# Fitting a nanobody to a PqqD family peptide chaperone

The starting design was a 124-residue nanobody (VHH), modelled with all three of its CDR loops against the HPr-rel-A system PqqD family peptide chaperone from Psychrosphaera. Every structure and binding outcome here was computed rather than measured.

Target sequence: MLKFRSNTVTRTHEGHGTYIYNIKLSETLFIPIDVETFFTALSSGVENKSELTEVIVQDLDCSEEHAMLAVDNTLNSLQQRALIES

Starting nanobody: QVQLQESGGGLVQAGGSLRLSCAASGRTDILSAMGWFRQAPGKEREFVAAVMLLGDKTYYADSVKGRFTISRDNAKNTVFLQMNSLKPEDTAVYYCAGSDALLIGISESEYDYWGKGTQVTVSS

In silico complex, binder last:
């Protein structure tokens, strides 16, 4: 299951997006509103990357190939920052 | 690999305008976001503006909202920063940055690709 770790804190600013940070590591990230469904899915947890890819293709109206790469790179970045479990 | 090259910097009087360009080359098909950071002498590099290349959303630092506009060409290989109503405190080296992830934020750690920078000097 892919999801945010319990020590990850999120704050949403209406009309701007969501800030995500790990209290322990003092890392801060910003999630644009355009990918809000991606963020919500990670908060609830997903079984595999393909669920996230479908969300991105739908929300951003992009090719599946580009969405798969963007999802892979995003998950790798979040893992390097210790923001997600997997 | 992605390479980023800035251009358009220079000397301008306060109240004036400049337009910066950032050309991406190499594997530009992997880019999901591009943006601009700046670094004044003796200061930390700070976020200026960013645009999602997937979804076309833009974001600005509070200090530049209403004065700066980030845009891109339809080919997604070039990003522009239109800087209006320039102030002496806008003087800095401006860096183009790129990400292959869906994250856009104020932290430079969210960007993996960087240009060498272009100098902008605003005289009073």
């Amino acid at each position: 299951m892919l999801k945010f770790r319990s020590n990850t804190v999120t704050r949403t600013h209406e009309g701007h997006g969501t800030y995500i940070y790990n209290i322990k590591l003092s890392e801060t990230l910003f999630i644009p509103i355009d990918v809000e469904t991606f963020f919500t899915a990670l908060s609830s947890g997903v079984e595999n990357k393909s669920e996230l890819t479908e969300v991105i293709v739908q929300d951003l109206d992009c090719s599946e190939e580009h969405a798969m790469l963007a999802v892979d790179n995003t998950l790798n970045s979040l893992q390097q920052r210790a923001l997600i479990e997997s | 690999q992605v390479q980023l090259q800035e251009s358009g910097g220079g000397l301008v009087q306060a109240g004036g305008s400049l337009r910066l360009s950032c050309a991406a080359s190499g594997r530009t098909d992997i880019l999901s976001a591009m943006g601009w950071f700046r670094q004044a002498p003796g200061k930390e590099r700070e976020f200026v503006a960013a645009v999602m290349l997937l979804g076309d959303k833009t974001y600005y630092a509070d200090s530049v909202k209403g004065r700066f506009t980030i845009s891109r060409d339809n080919a997604k290989n070039t990003v522009f920063l239109q800087m209006n109503s320039l102030k002496p405190e806008d003087t800095a080296v401006y860096y183009c940055a790129g990400s292959d992830a869906l994250l856009i934020g104020i932290s430079e750690s969210e960007y993996d690709y960087w240009g060498k920078g272009t100098q902008v000097t605003v005289s009073s």

Residues are numbered sequentially along each chain, not by an antibody scheme.

In CDR3, the binder's L102 nestled among target V35, F38, I56 and A70, its backbone hydrogen-bonded to T74. Binder L103 lay against target L29, T74 and L78, while binder D100 and A101 met target N73. In CDR2, M52, K57 and Y59 covered the target's stretch from F30 to D34, and binder L54 reached target L60, C62 and H66. CDR1 held that same histidine through backbone hydrogen bonds from D29 and L31.

Each step mutated the running best, which was replaced only when predicted binding became stronger.

## Step 1: L54→Y and G105→R

With L54→Y and G105→R, predicted binding was about the same, and neither was kept. The tyrosine in CDR2 touched target L60, C62 and H66, just as leucine had. In CDR3, the arginine formed a salt bridge with target E27 but also approached the positive R81, so attraction and repulsion may have offset each other.

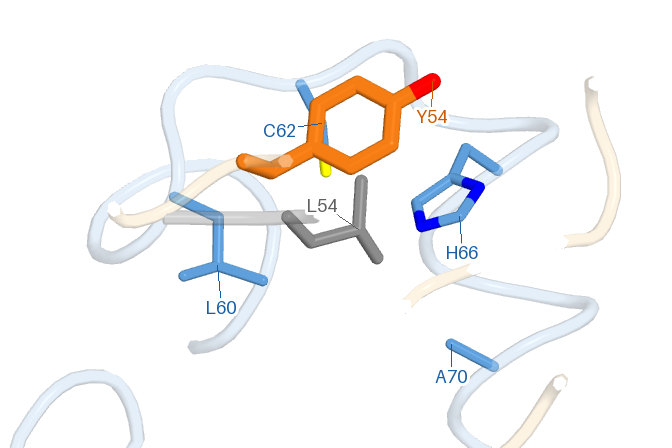
L54→Y, with the old side chain in gray, the new one in orange, and target L60, C62, H66 and A70 in blue. Throughout, dashed lines are the polar contacts of just the one model drawn; the description keeps to bonds found in a majority of the models.

## Step 2: S32→N

S32→N in CDR1 made predicted binding weaker and was dropped. Serine had only grazed target H66 and A70. Asparagine hydrogen-bonded to H66, but the backbone bonds from binder D29 and L31 to that histidine disappeared, which was plausibly a poor exchange.

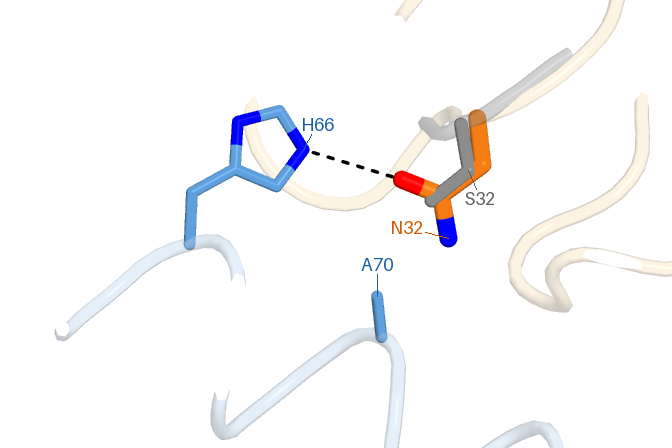
S32→N beside target H66 and A70.

## Step 3: K57→A

Predicted binding hardly moved with K57→A, so the starting design stayed. The CDR2 lysine had rested against target D34, whereas alanine touched target P32. Since a long, charged side chain could go at no evident cost, the lysine was probably contributing little.

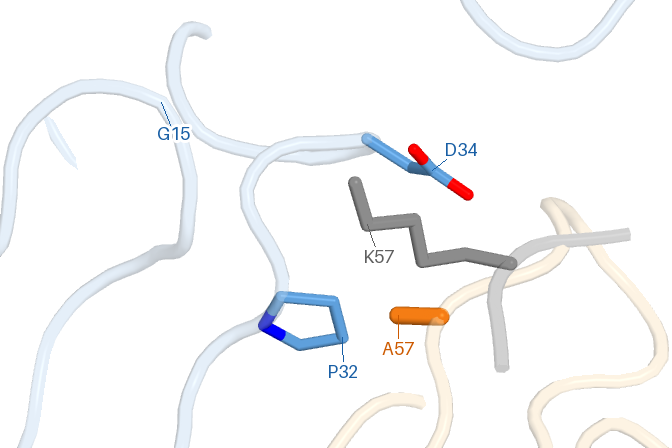
K57→A with target G15, P32 and D34.

## Step 4: L54→G and D56→I

The pair L54→G and D56→I left predicted binding roughly level and was set aside. Glycine gave up leucine's close fit with target L60, C62 and H66. However, the new isoleucine met target D61, binder L53 reached target C62, and binder I30 reached target H66. These substitute contacts may have covered the loss.

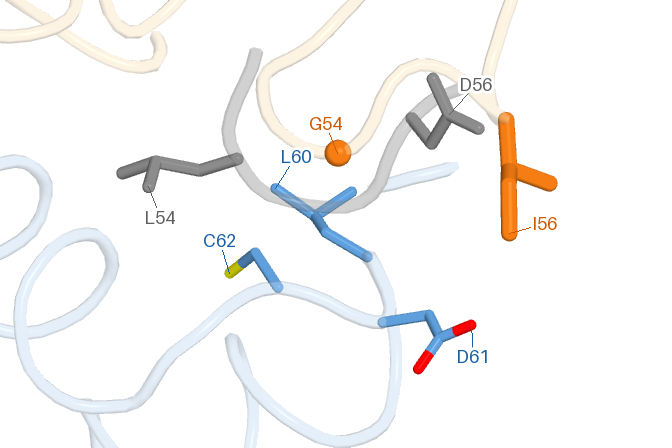
L54→G and D56→I near target L60, D61 and C62, with the old binder superimposed on the new pose.

## Step 5: G55→P

G55→P gave weaker predicted binding and was discarded. The glycine had sat at the fringe of target D34 and L60, and the mutant could not be placed reliably, leaving no contacts to compare. Proline restricts the backbone far more than glycine and may have distorted CDR2.

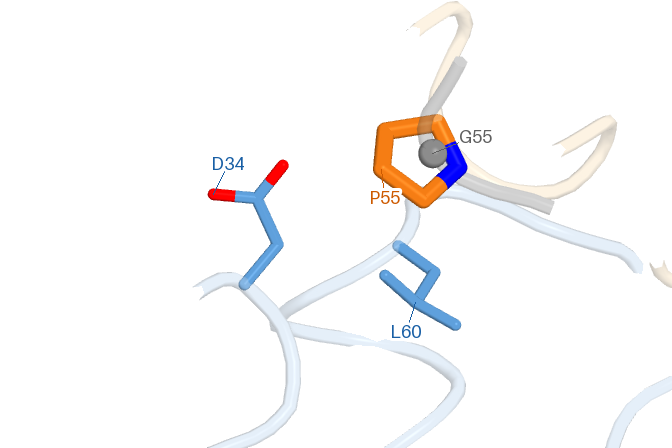
G55→P near target D34 and L60.

## Step 6: L102→I and L103→I

After L102→I and L103→I, predicted binding was weaker, so both leucines stayed. The isoleucines reached much the same hydrophobic surface, although binder position 102 now leaned on target T74 instead of A70, and binder A101 lost target N73. Isoleucine branches closer to the backbone, which may have spoiled the fit at either position.

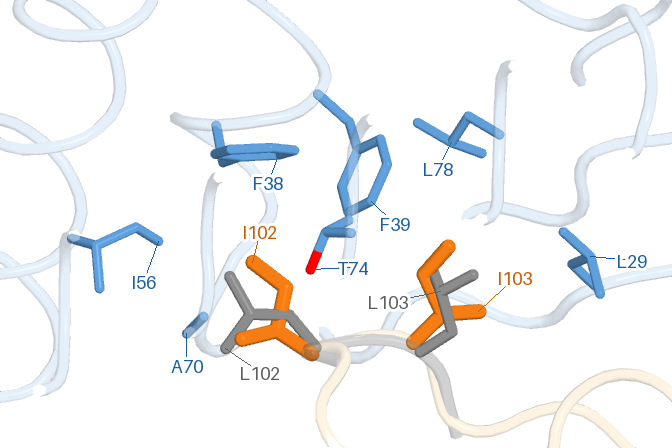
L102→I and L103→I among target L29, F38, I56, A70, T74 and L78.

## Step 7: M52→F and K57→E

Together, M52→F and K57→E made predicted binding stronger, and both entered the running best. Methionine had touched target P32, and phenylalanine extended that contact to V35. Where lysine had met target D34, glutamate lay along P32 and I33 and hydrogen-bonded to the I33 backbone. Elsewhere, binder R27 gained a salt bridge with target E65.

An aromatic ring suits a surface of proline and valine, and a carboxylate suits an exposed backbone amide. Either mutation could have helped, but neither was tested alone.

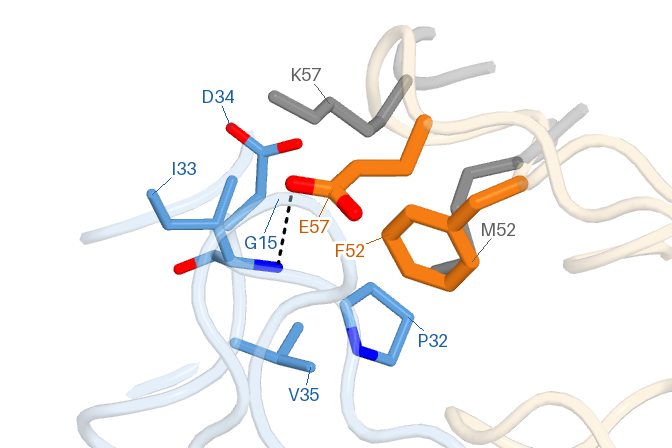
M52→F and K57→E against target P32, I33, D34 and V35.

## Step 8: S32→P and D100→N

Predicted binding weakened with S32→P and D100→N, and neither was retained. Proline made no lasting contact with the target. Asparagine stayed against target N73 but lacked the hydrogen bonds that aspartate had made there, and the salt bridge from binder R27 to target E65 also went. A disturbed CDR1, the lost bonds or both could have been responsible.

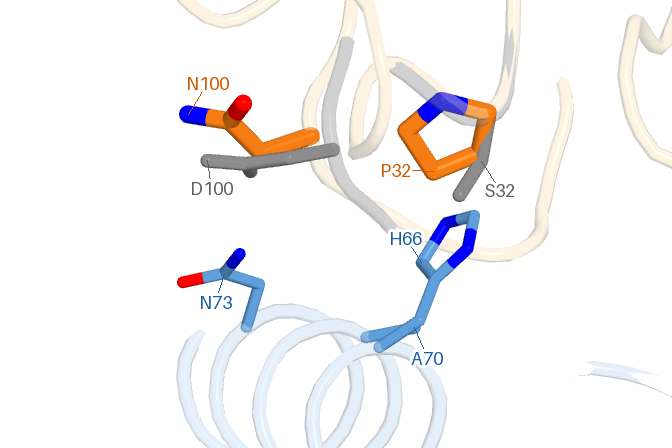
S32→P and D100→N with target H66, A70 and N73.

## Step 9: L54→S and E57→A

L54→S with E57→A weakened predicted binding, leaving the running best in place. Serine kept target L60 but not H66, while alanine kept target P32 but lost both the contact and the hydrogen bond with I33. Small residues had been tolerated at each position in earlier steps, so the cost may have come from undoing what the glutamate had added.

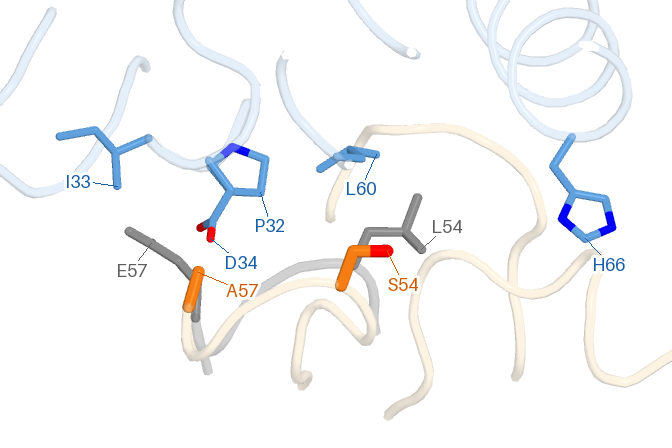
L54→S and E57→A near target P32, I33, L60 and H66.

## Step 10: D100→L

D100→L produced stronger predicted binding and was carried forward. Leucine still lay against target N73, without aspartate's hydrogen bonds. Binder I30 gained contact with target L69, and binder S32 bonded to target H66.

Burying a carboxylate strips away its water, a cost that hydrogen bonds do not always repay, and leucine may have covered this spot more cheaply. The result also suggested that the lost N73 bonds alone did not explain step 8.

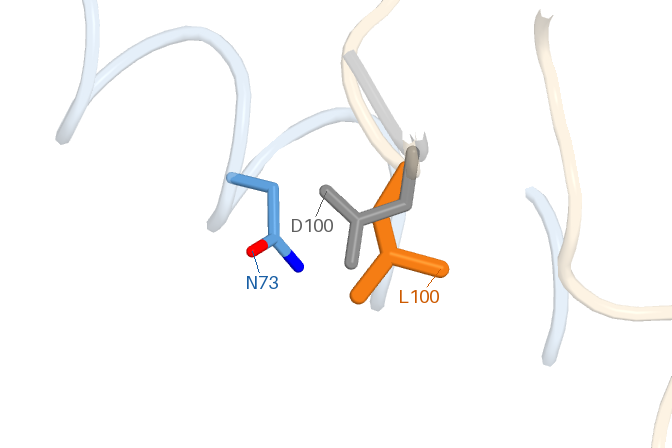
D100→L beside target N73.

## Step 11: E57→R

The charge reversal E57→R made little difference to predicted binding, and glutamate remained. Both side chains lay across target H16, F30, P32 and I33. Arginine avoided glutamate's like-charge approach to target D34, but traded hydrogen bonds with the I33 and D34 backbone for bonding to the backbone of target G15. Reach seemed to matter more here than the sign of the charge.

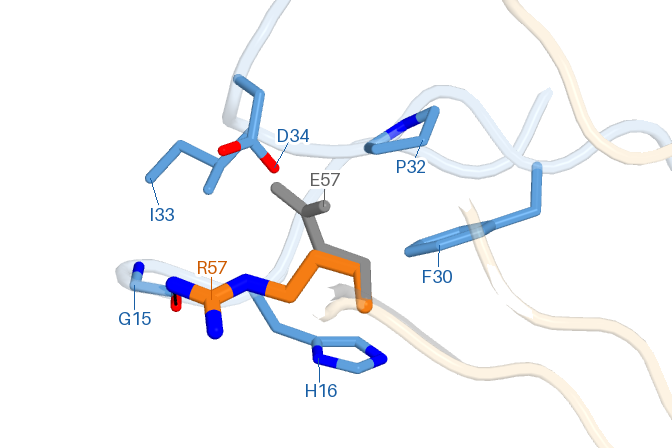
E57→R with target G15, H16, F30, P32, I33 and D34.

## Step 12: L102→D and S109→R

Predicted binding was far weaker after L102→D and S109→R, and the pair was rejected. No dependable model of the complex emerged. Aspartate would have put a charge among the hydrophobic target residues V35, F38, I56 and A70, the likeliest cause. Binder S109 had hydrogen-bonded to target R81, so an arginine there may have added repulsion.

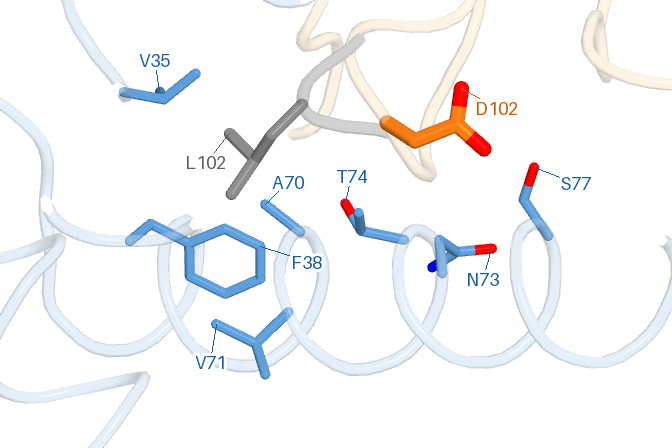
L102→D, overlaid on the earlier design's pose, among target V35, F38, A70 and T74.

## Step 13: D29→E and L102→F

Combining D29→E with L102→F led to weaker predicted binding, so neither was adopted. Glutamate preserved the CDR1 backbone bond to target H66. Phenylalanine kept leucine's partners and also pressed against target V71 and T74, while binder E57 lost its bond to the target's D34 backbone. The contacts offered no clear explanation, though the ring may have crowded the pocket.

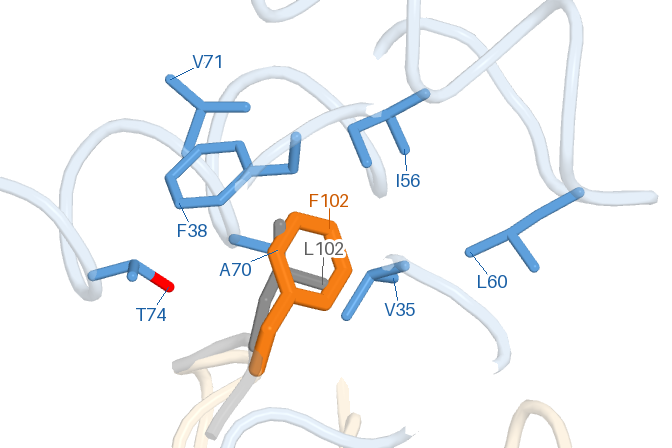
L102→F among target V35, F38, I56, A70, V71 and T74.

## Step 14: D29→S and L103→N

D29→S and L103→N lowered predicted binding and were not kept. Serine maintained the backbone bond to target H66, as expected for a bond that needs no particular side chain. Binder L103 had touched target L29 and I31, whereas asparagine met target F39 instead. A polar amide in these oily surroundings was the more probable culprit, though it was not isolated.

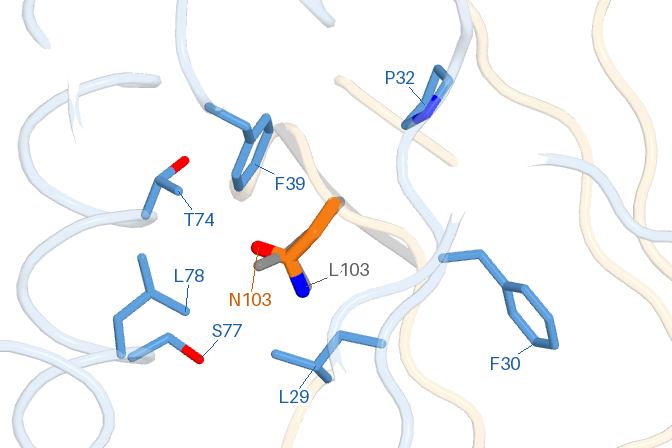
L103→N near target L29, F30, F39 and L78.

## Step 15: A101→P and L102→R

With A101→P and L102→R, predicted binding became much weaker, and the running best stood. Alanine had rested on target N73 and T74, next to the pocket filled by binder L102, but the mutant's placement was too uncertain to interpret. Arginine is bulky and charged, and proline could have bent the backbone that bonded to target T74. Either might have unseated CDR3.

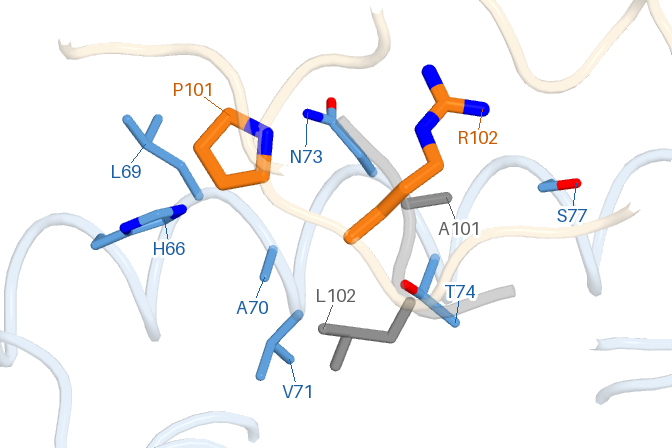
A101→P and L102→R beside target L69, A70, N73 and T74.

## Step 16: G105→S and S107→R

G105→S and S107→R strengthened predicted binding, and both joined the running best. These CDR3 positions had scarcely reached the target. Now binder S105 hydrogen-bonded to target E27 and R81, while binder R107 lay against target E27 and bonded to the backbone of L25.

A hydroxyl can both donate and accept hydrogen bonds, so it may have suited this mixed-charge patch better than the arginine of step 1. How the gain divided between the mutations remained unknown.

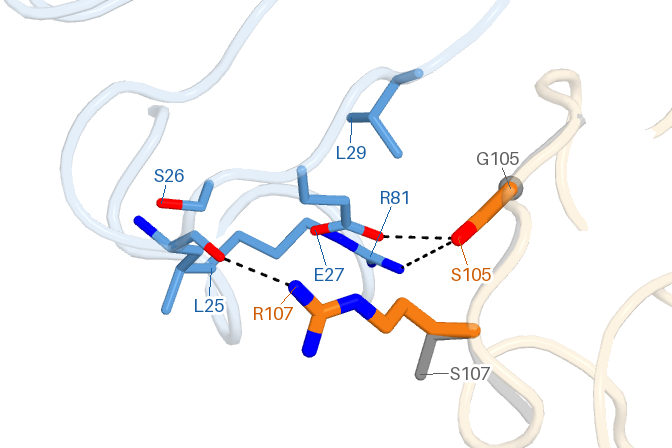
G105→S and S107→R with target L25, S26, E27, L29 and R81.

## Step 17: S32→N and A33→I

Predicted binding was essentially unchanged by S32→N and A33→I, which were left out. Asparagine again bonded to target H66 as binder L31 lost its backbone bond there. Neither alanine nor isoleucine at binder position 33 engaged the target consistently. Unlike in step 2, binder D29 kept its bond to the histidine, perhaps explaining the milder result.

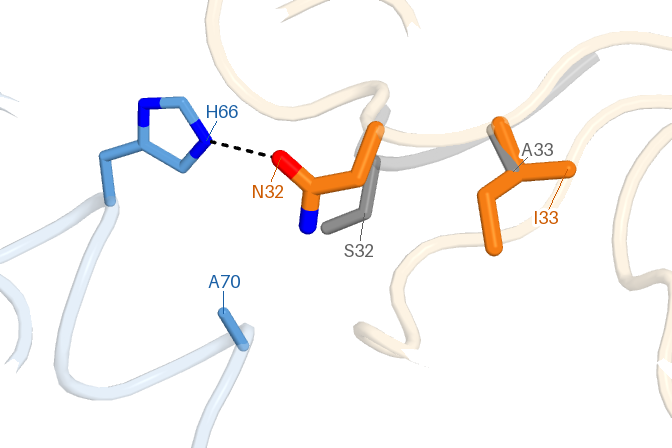
S32→N and A33→I near target H66 and A70.

## Step 18: S32→H

S32→H resulted in weaker predicted binding, so serine stayed. Histidine settled against target A70, which serine had only brushed, but binder D29 lost its backbone bond to target H66 and binder I30 left target L69. The larger side chain may have nudged CDR1 out of position.

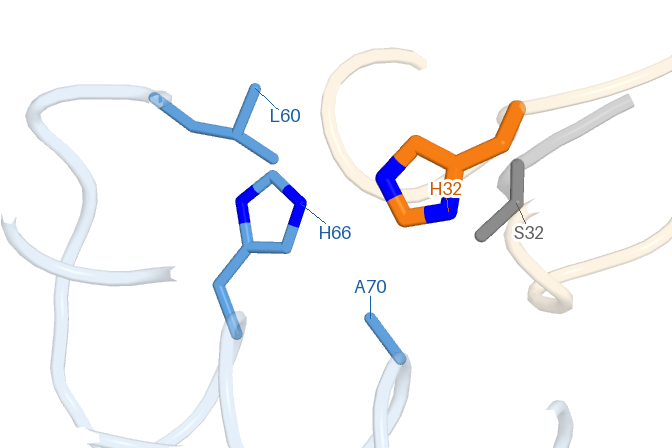
S32→H with target L60, H66 and A70.

## The resulting design

The overall best was the design from step 16, carrying M52→F, K57→E, D100→L, G105→S and S107→R. Its predicted binding was far stronger than that of the starting design, and its interface was modelled with confidence.

Final nanobody: QVQLQESGGGLVQAGGSLRLSCAASGRTDILSAMGWFRQAPGKEREFVAAVFLLGDETYYADSVKGRFTISRDNAKNTVFLQMNSLKPEDTAVYYCAGSLALLISIRESEYDYWGKGTQVTVSS

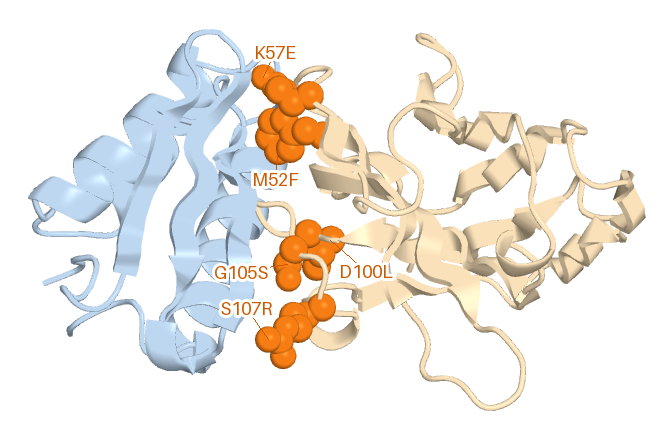
The whole final complex, with the target in pale blue, the binder in pale orange and the side chains that differ from the start as orange spheres.

## What this target wants from a binder

The predictions favored a hydrophobic centre in CDR3: leucine at binder position 102 in the pocket of target V35, F38, I56 and A70, leucine at 103 against target L29, and leucine at 100 over target N73. Beside this centre they favored polar partners for target E27 and R81, supplied by binder S105 and R107, with binder E110 forming a salt bridge to that R81.

In CDR2, the preferred combination was an aromatic residue at 52 over target P32 and V35, and a long side chain at 57, glutamate or arginine, able to bond to the target's backbone. Binder position 54 was more forgiving. In CDR1, nothing tried improved on the small serine at 32, which appeared to let the loop's backbone hold target H66.

Above all, the predictions argued against variants with a charge at binder position 102. Those with isoleucine or phenylalanine there, isoleucine or asparagine at 103, or proline at 32, 55 or 101 also had weaker predicted binding, although of these mutations only G55→P was tested alone.